Designing a nanobody against a putative phosphoribosyltransferase

The target was a putative phosphoribosyltransferase from Actinomycetota, possibly just one domain of it, and the binder was a 126-residue nanobody. All structures and effects on binding described here are computational predictions, not laboratory findings.

Target sequence: MNVRAVVSRGGRPDLAGDSLGSVVAPTLLIVGGRDQVVLELNQRAQAVIPGKCQLTVVPGATHLFEEPGTLEQVAKLACDWFIDHLCGPGPSG

Starting nanobody: QVQLVESGGGSVQAGGSLRLSCAASGNIGSLAAMGWFRQAPGKEREGVAALNVYIGSTYYADSVKGRFTVSLDNAKNTVYLQMNSLKPEDTALYYCAASRTVDNDLKEFFKNVKYWGQGTQVTVSA

Co-folded model of the target and the binder:
């Protein structure tokens, strides 16, 4: 089974190390605006991912996205990403 | 909400220089990319330059590469477009643009703009 789209919420993609160079699926990195350390780590991961990779910042969110409204924003971002990359004939690549 | 206000437009002879400014205000701490578009009379709006707010990387359209420089002053929340060696073809309305999203291919910024300025006119006479 081929992975066709990836979404990460407040994750540590940098921990995948050398495996990041193999990520070709369209990838969305969602990071909280108050989560500066994770933001920097996700920026570094984005730089080495060879596939399409978008980083999106959610204002006011920390690492766990417990602040009011932040998980709803994440859900919308993830839903839109999957629609764009799983439902289209390929122009979003 | 984010507001973008451009300034610095005007008229200059070919070969001259101008610097455009775009002051950002409001909830700006989550901006990930900023840049500039332009639209000449009768033409489609086109991307000119883009900047990744976090790492400072830049992208330029081929028509301006080597002549224009985009930069950011974080202390003033202001992005600049330094335009050198201006040509009559550079005559256009210039728009500041921003997004909370940045792609690893920075050219994609031009497809993902969320906030627009009002525009500032640049006129380059022969």
């Amino acid at each position: 089974m081929n992975v066709r789209a990836v979404v990460s919420r407040g994750g540590r993609p940098d921990l995948a190390g050398d495996s990041l160079g193999s990520v070709v699926a369209p990838t969305l990195l969602i990071v909280g605006g108050r989560d500066q350390v994770v933001l920097e780590l996700n920026q570094r991961a984005q730089a080495v991912i060879p596939g399409k990779c978008q980083l999106t910042v959610v204002p006011g969110a920390t690492h766990l996205f417990e602040e009011p409204g932040t998980l709803e924003q994440v859900a919308k971002l993830a839903c839109d990403w999957f629609i764009d990359h799983l439902c289209g004939p390929g122009p979003s690549g | 909400q984010v507001q973008l206000v451009e300034s610095g437009g005007g008229s200059v002879q070919a070969g001259g220089s101008l610097r455009l400014s775009c002051a950002a205000s409001g909830n700006i701490g989550s901006l990930a990319a900023m840049g500039w578009f332009r639209q000449a009379p009768g033409k489609e709006r086109e991307g000119v330059a883009a900047l990744n707010v976090y790492i400072g990387s830049t992208y330029y359209a081929d028509s301006v590469k080597g002549r224009f420089t985009v930069s950011l002053d974080n202390a003033k929340n202001t992005v600049y477009l330094q335009m050198n060696s201006l040509k009559p073809e550079d005559t256009a309305l210039y728009y500041c643009a921003a997004s909370r999203t940045v792609d690893n291919d920075l050219k994609e910024f031009f497809k993902n703009v969320k906030y627009w300025g009002q525009g500032t006119q640049v006129t380059v006479s022969a």

Residues are numbered sequentially along each chain, not by an antibody scheme. The starting design laid its CDR3 loop along a target strand, with backbone hydrogen bonds from Arg100, Val102 and Asn104 to the target's Val57, Leu55 and Cys53, respectively. The nanobody's Asp103 and Glu108 both formed salt bridges with the target's Lys52. From CDR1, Ser30 rested on the target's Val57 and Pro59, while Tyr54 of CDR2 lay between the strand and a neighbouring helix.

Each design below carried one or two replacements in the nanobody and was compared with the parent, meaning the best design up to that point.

1. Val102→Thr scored below the parent. This CDR3 position kept its backbone hydrogen bonds to the target's Gln46 and Leu55, although the nanobody's Ser30 lost touch with the target's Val57. Threonine has nearly the shape of valine with a hydroxyl in place of one methyl, so the site may prefer a nonpolar side chain.

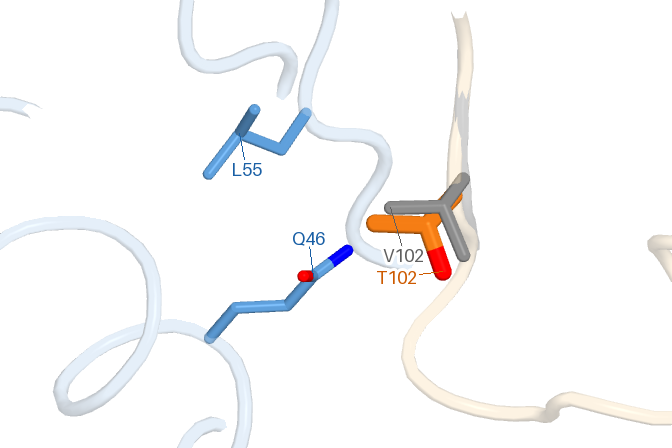
Val102→Thr near the target's Gln46 and Leu55, with the old side chain in gray, the new one in orange and target residues in blue. The close-ups each come from a single predicted structure, whose polar contacts are dashed; some don't hold up in repeat predictions, and the text doesn't count them.

2. Arg100→Thr + Asp103→Thr was predicted to impair binding severely. Arg100 had lain against the target's Pro59, and Asp103 had paired with its Lys52 and hydrogen-bonded to its Gln54. With both CDR3 residues changed, the nanobody could not be placed reliably, and this design alone could not divide the blame.

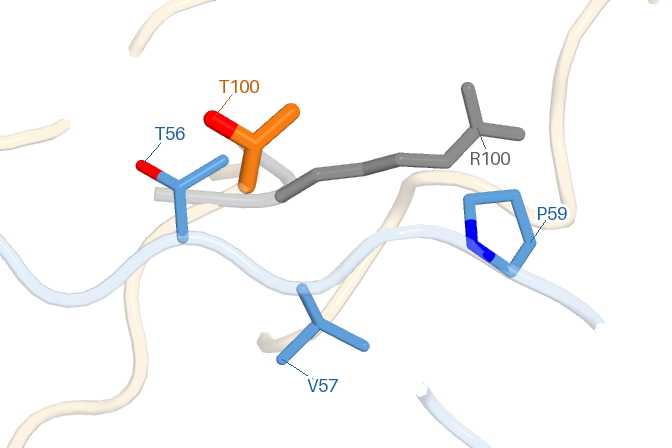
Arg100→Thr beside the target's Thr56, Val57 and Pro59.

3. Val102→Ala fell far below the parent. No dependable binding arrangement emerged, even though alanine has the same backbone groups that valine used to bond to the target's Gln46 and Leu55. Valine's branched side chain favors an extended backbone, and it may have helped hold CDR3 in shape for strand pairing.

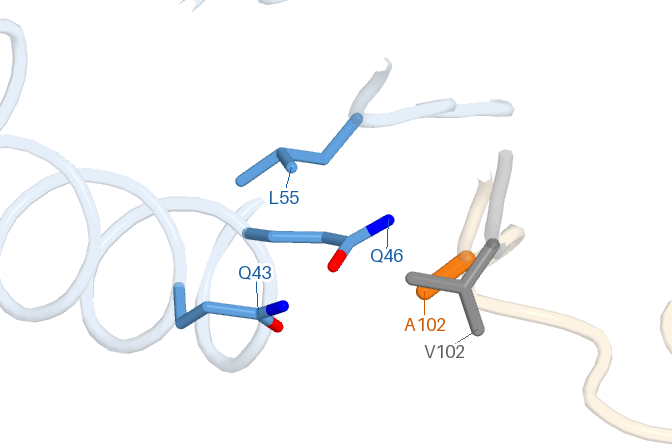
Val102→Ala with the target's Gln43, Gln46 and Leu55.

4. With Asn104→Thr, predicted binding was impaired. Asparagine at this CDR3 position had hydrogen-bonded to the target backbone at Ile49, Gly51 and Cys53 and had packed against Gln46 and Cys53. Threonine held on to Cys53 alone. Its shorter side chain probably could not reach the loop leading into the strand.

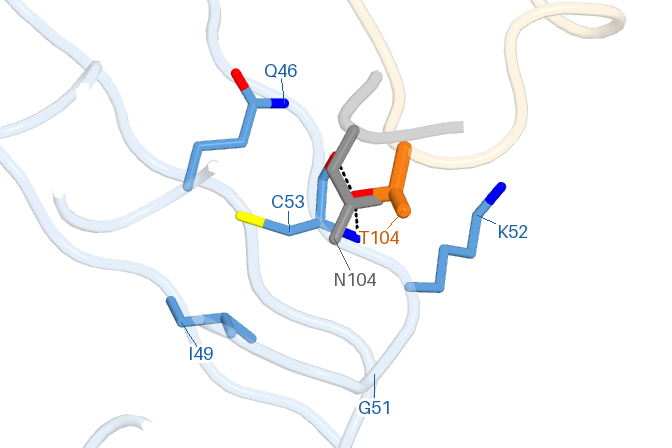
Asn104→Thr among the target's Gln46, Ile49, Gly51, Lys52 and Cys53.

5. Asn104→Asp scored far below the parent, and its position on the target was uncertain. Aspartate is about the size of asparagine, but it is negatively charged and lacks the amide's hydrogen-bond donor. If asparagine was donating to backbone carbonyls in the target's loop, a carboxylate would have been a poor substitute.

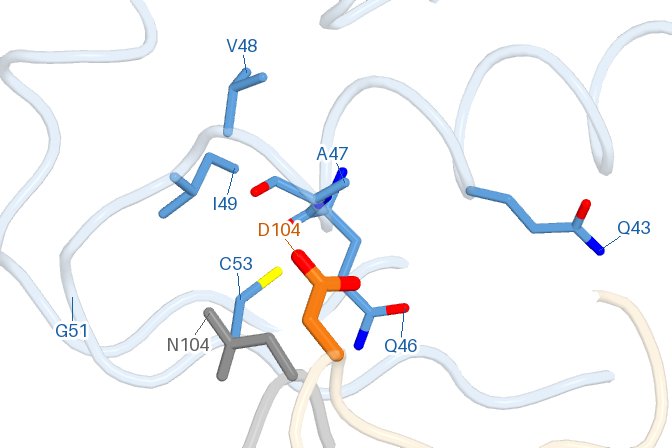
Asn104→Asp, overlaid on the parent's pose, near the target's Gln46, Ile49, Gly51 and Cys53.

6. Tyr54→Thr + Asp103→Tyr was predicted to impair binding. The first replacement removed the CDR2 ring that had rested on the target's Leu39, Gln43 and Val57, and the second removed a charge partner for its Lys52. The resulting complex was too uncertain to show what either new side chain did.

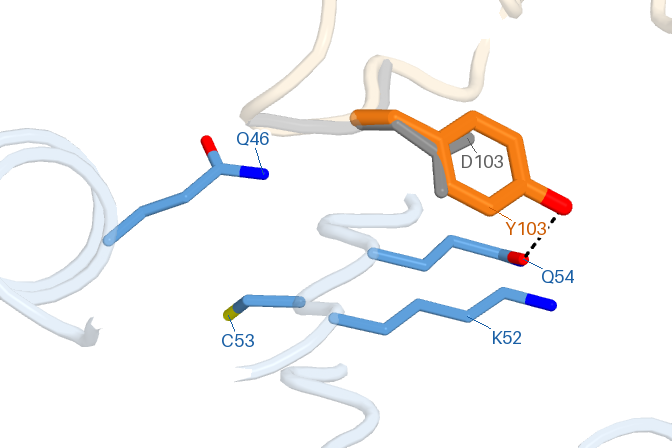
Asp103→Tyr next to the target's Gln46, Lys52, Cys53 and Gln54.

7. Tyr54→Asp brought a large drop in predicted binding, with no trustworthy placement of the nanobody. Tyrosine had offered a broad face to the target's Leu39, Gln43 and Val57. A short, charged side chain likely left that partly hydrophobic patch uncovered.

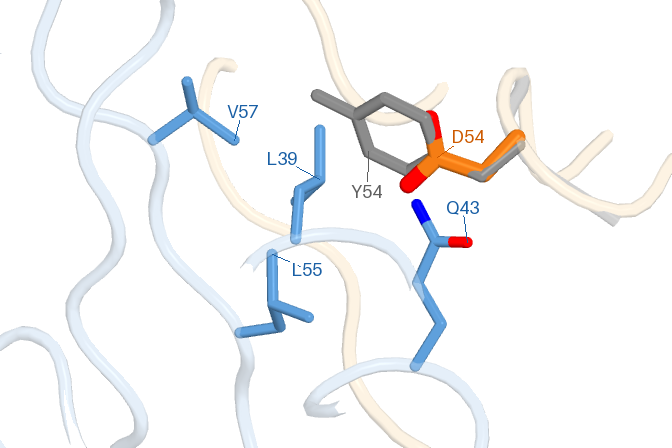
Tyr54→Asp, superimposed on the parent's pose, with the target's Leu39, Gln43, Leu55 and Val57.

8. Thr101→Asp scored below the parent. In CDR3, threonine had packed against the target's Gln54 and hydrogen-bonded to its Thr56, whereas the aspartate design had no well-defined docking. Aspartate is less suited to a strand and cannot donate a side-chain hydrogen bond, either of which could have mattered.

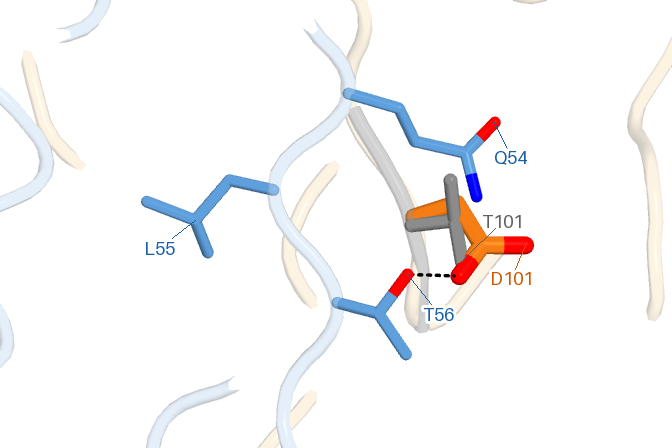
Thr101→Asp opposite the target's Gln54, Leu55 and Thr56.

9. For Asn104→Leu, the prediction was a severe impairment of binding, and the pose was unresolved. Leucine roughly matches asparagine in size, but its side chain cannot hydrogen-bond to the target backbone around Ile49 and Gly51. Together with the threonine and aspartate results, this suggested that the amide itself mattered.

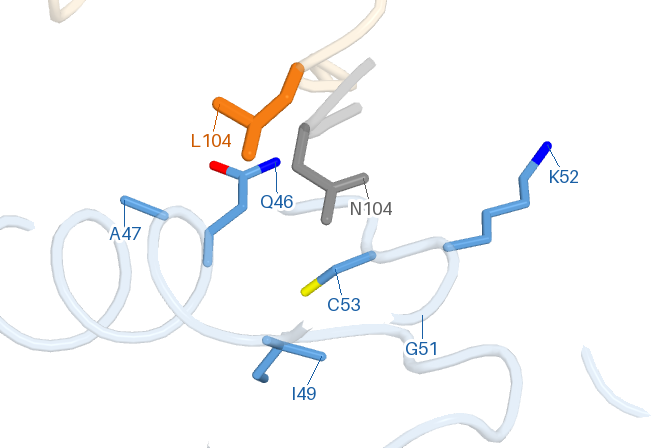
Asn104→Leu near the target's Gln46, Ile49, Gly51 and Cys53.

10. Asn104→Phe + Glu108→Asp landed far below the parent. A bulky ring replaced the amide, the CDR3 side chain that had reached the target's Lys52 was shortened, and no convincing complex resulted. Losing asparagine could have been enough, judging by the earlier designs, so the effect of Asp108 remained unknown.

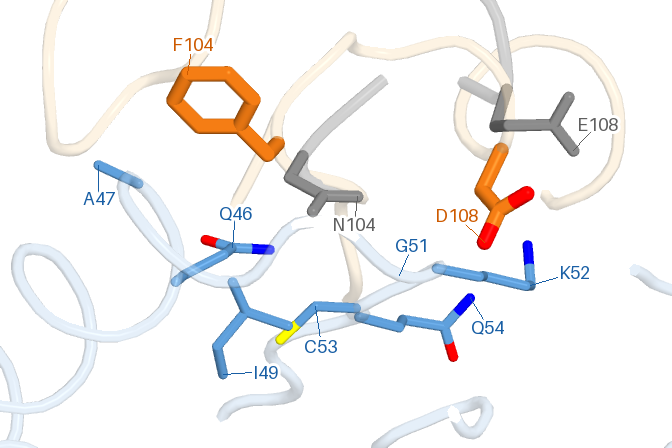
Asn104→Phe + Glu108→Asp, laid onto the parent's pose, with target residues including Gln46, Ile49, Gly51, Lys52 and Cys53.

11. Val102→Tyr was predicted to impair binding greatly. Valine had sat close to the target's Gln46 and Leu55, and with tyrosine there the nanobody found no clear seat. Smaller, more polar and larger residues had now all scored below valine, which pointed to a close fit for a compact, branched, nonpolar side chain.

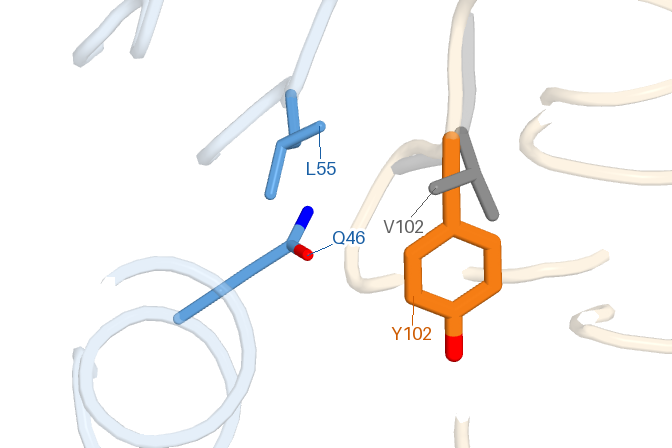
Val102→Tyr beside the target's Gln46 and Leu55.

12. On its own, Asp103→Thr scored far below the parent. Threonine could not reproduce aspartate's salt bridge to the target's Lys52, but without a reliable structure it was unclear whether charge, shape or loop conformation was responsible. The result did show that Asp103→Thr could have accounted for the drop in design 2.

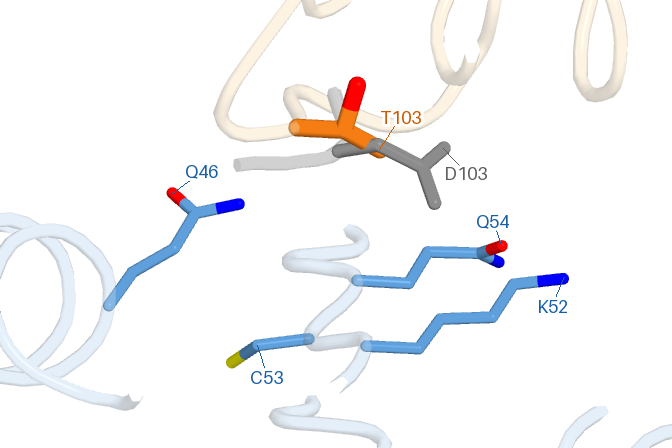
Asp103→Thr with the target's Gln46, Lys52, Cys53 and Gln54.

13. Arg100→Tyr scored above the parent. Like arginine, tyrosine made a backbone hydrogen bond to the target's Val57 and packed against its Pro59, so the contacts did not explain the gain. Aromatic rings often stack well on proline, which is one possible reason. This design became the parent.

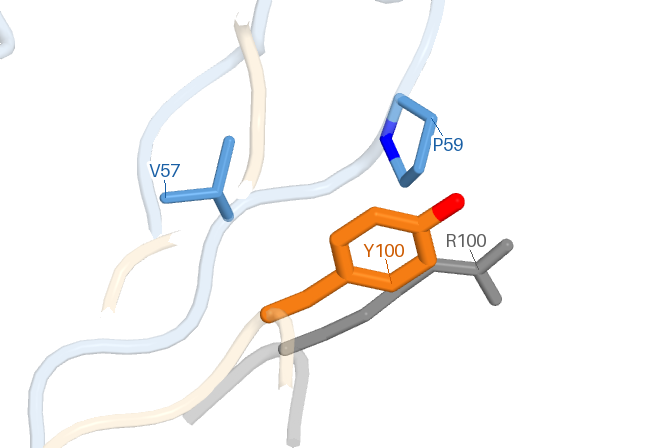
Arg100→Tyr against the target's Val57 and Pro59.

14. Ala32→Leu was predicted to improve binding. Alanine at this CDR1 position had made no consistent contact, while leucine reached the target's Leu39, Leu55 and Val57, plausibly filling a hydrophobic gap between helix and strand. Its neighbours adjusted: the nanobody's Tyr54 traded the target's Leu39 for Glu40, and Ser30 lost contact with the target's Pro59. Leu32 was carried forward alongside Tyr100.

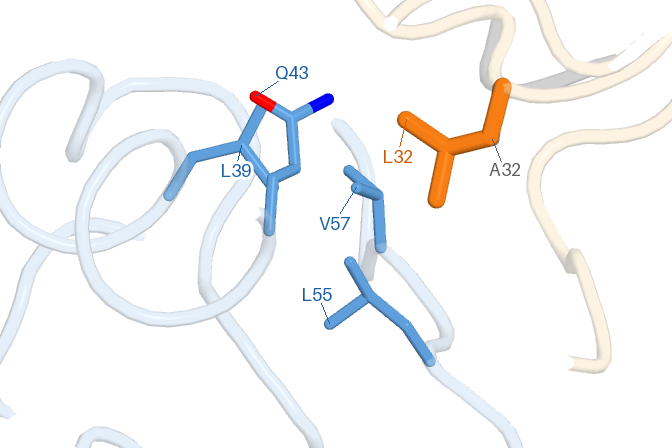
Ala32→Leu among the target's Leu39, Gln43, Leu55 and Val57.

15. Ile55→Thr scored level with the parent. Both side chains at this CDR2 position only grazed Ala47 on the target's helix, so their difference in polarity probably had little to act on. The parent kept Ile55.

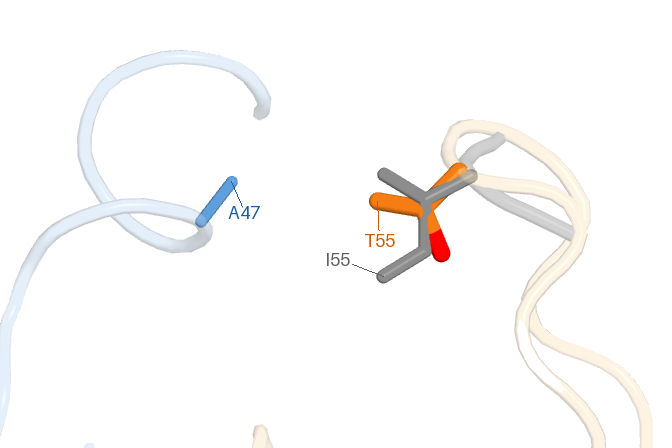
Ile55→Thr near the target's Ala47.

16. Gly29→Ser + Ser30→Ile improved predicted binding. In CDR1, Ser30 had packed only on the target's Val57, whereas isoleucine covered Gly33, Val57 and Pro59. Gly29 had brushed the target's Gln36, and serine added faint contacts with Gly33 and Leu39. In CDR3, Tyr100 gained packing on the target's Val57, and Thr101 on its Thr56. Isoleucine's nonpolar bulk was a plausible contributor, but neither replacement was tested alone. Both entered the new parent.

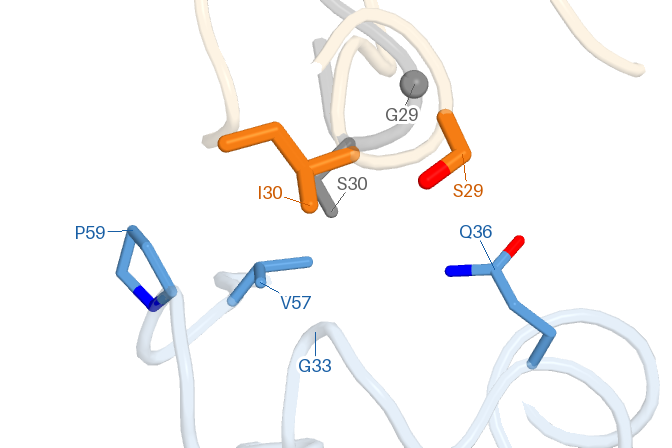
Gly29→Ser + Ser30→Ile with the target's Gly33, Gln36, Val57 and Pro59.

17. Leu32→Ile came in below the parent. Leucine had spanned the target's Leu39, Leu55 and Val57, but isoleucine retained only Leu55, and a new contact between the nanobody's Asn104 and the target's Gln46 did not make up for it. The two side chains are isomers, so shape was the likely cause: leucine branches farther from the backbone and has a wider tip.

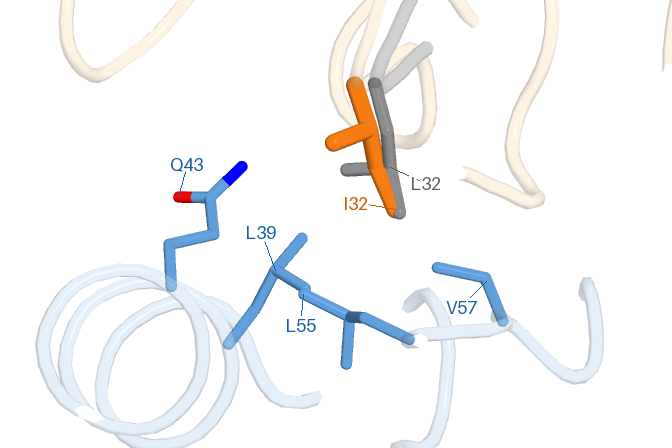
Leu32→Ile facing the target's Leu39, Gln43, Leu55 and Val57.

18. Asp103→Leu left predicted binding essentially unchanged. The salt bridge to the target's Lys52 and the hydrogen bond to its Gln54 were gone, and leucine packed against both residues instead. A negative charge was therefore dispensable, at least in this parent. Leucine resembles aspartate in outline more than threonine does, which might explain their different outcomes, though threonine was tested in an earlier parent. Asp103 stayed.

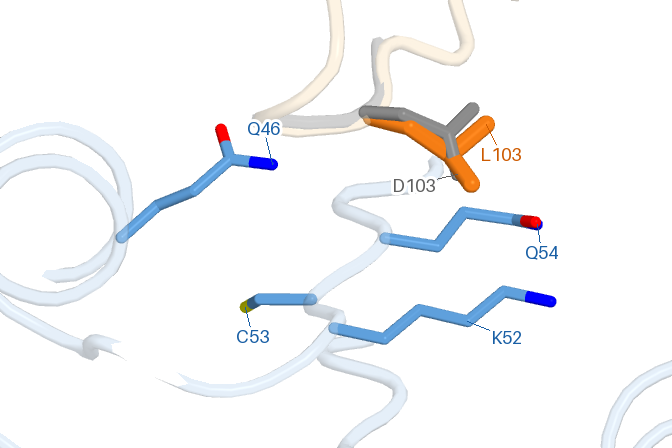
Asp103→Leu alongside the target's Gln46, Lys52, Cys53 and Gln54.

19. Leu32→Val + Val102→Tyr scored far below the parent. Val32 only skimmed the hydrophobic patch that leucine had filled. Tyr102 kept the backbone hydrogen bonds and packed on the target's Gln46, as Asn104 now did too. However, the nanobody's Thr101 lost its packing on the target's Thr56, and Asp103 lost hold of the target's Gln54. Tyrosine may have disturbed the paired strands while valine fell short of the patch, but their shares could not be separated.

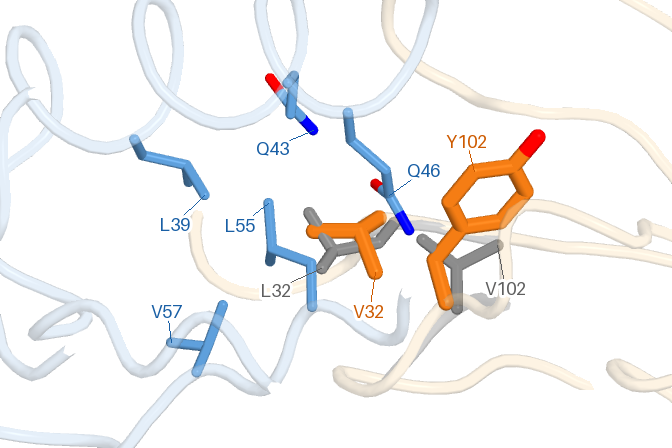
Leu32→Val + Val102→Tyr with the target's Leu39, Gln43, Gln46, Leu55 and Val57.

The best overall was design 16, which combined Gly29→Ser + Ser30→Ile + Ala32→Leu + Arg100→Tyr. It scored far above the starting design, and its interface was predicted with confidence.

Final nanobody: QVQLVESGGGSVQAGGSLRLSCAASGNISILLAMGWFRQAPGKEREGVAALNVYIGSTYYADSVKGRFTVSLDNAKNTVYLQMNSLKPEDTALYYCAASYTVDNDLKEFFKNVKYWGQGTQVTVSA

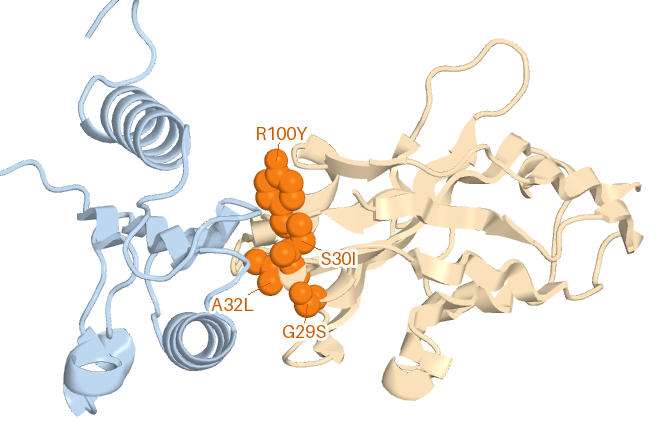
The whole final complex, with the target in pale blue, the nanobody in pale orange and the side chains that differ from the start as orange spheres.

For this target, the predictions favored a CDR3 whose residues 100 to 104 paired with the strand from Cys53 to Val57. Within that stretch they preferred a small hydroxyl-bearing threonine at 101, a compact nonpolar valine at 102, and an asparagine amide at 104 to bond with the target backbone at Ile49, Gly51 and Cys53. Position 103 accepted either aspartate or leucine against the target's Lys52 and Gln54.

The predicted gains came beside that strand pairing, around the target's hydrophobic Leu39, Leu55, Val57 and Pro59. The favored nanobody residues there were leucine at 32, an aromatic tyrosine at 100, and isoleucine at 30 together with serine at 29. The large Tyr54 was also worth keeping, and in the final model it lay on the target's Glu40, Gln43 and Arg44, hydrogen-bonding to the last.

The predictions argued against aspartate at nanobody positions 54, 101 or 104, threonine at 103, and side chains at 32 that branch close to the backbone. They also disfavored every replacement tried for Val102 and Asn104, even those of nearly the same size.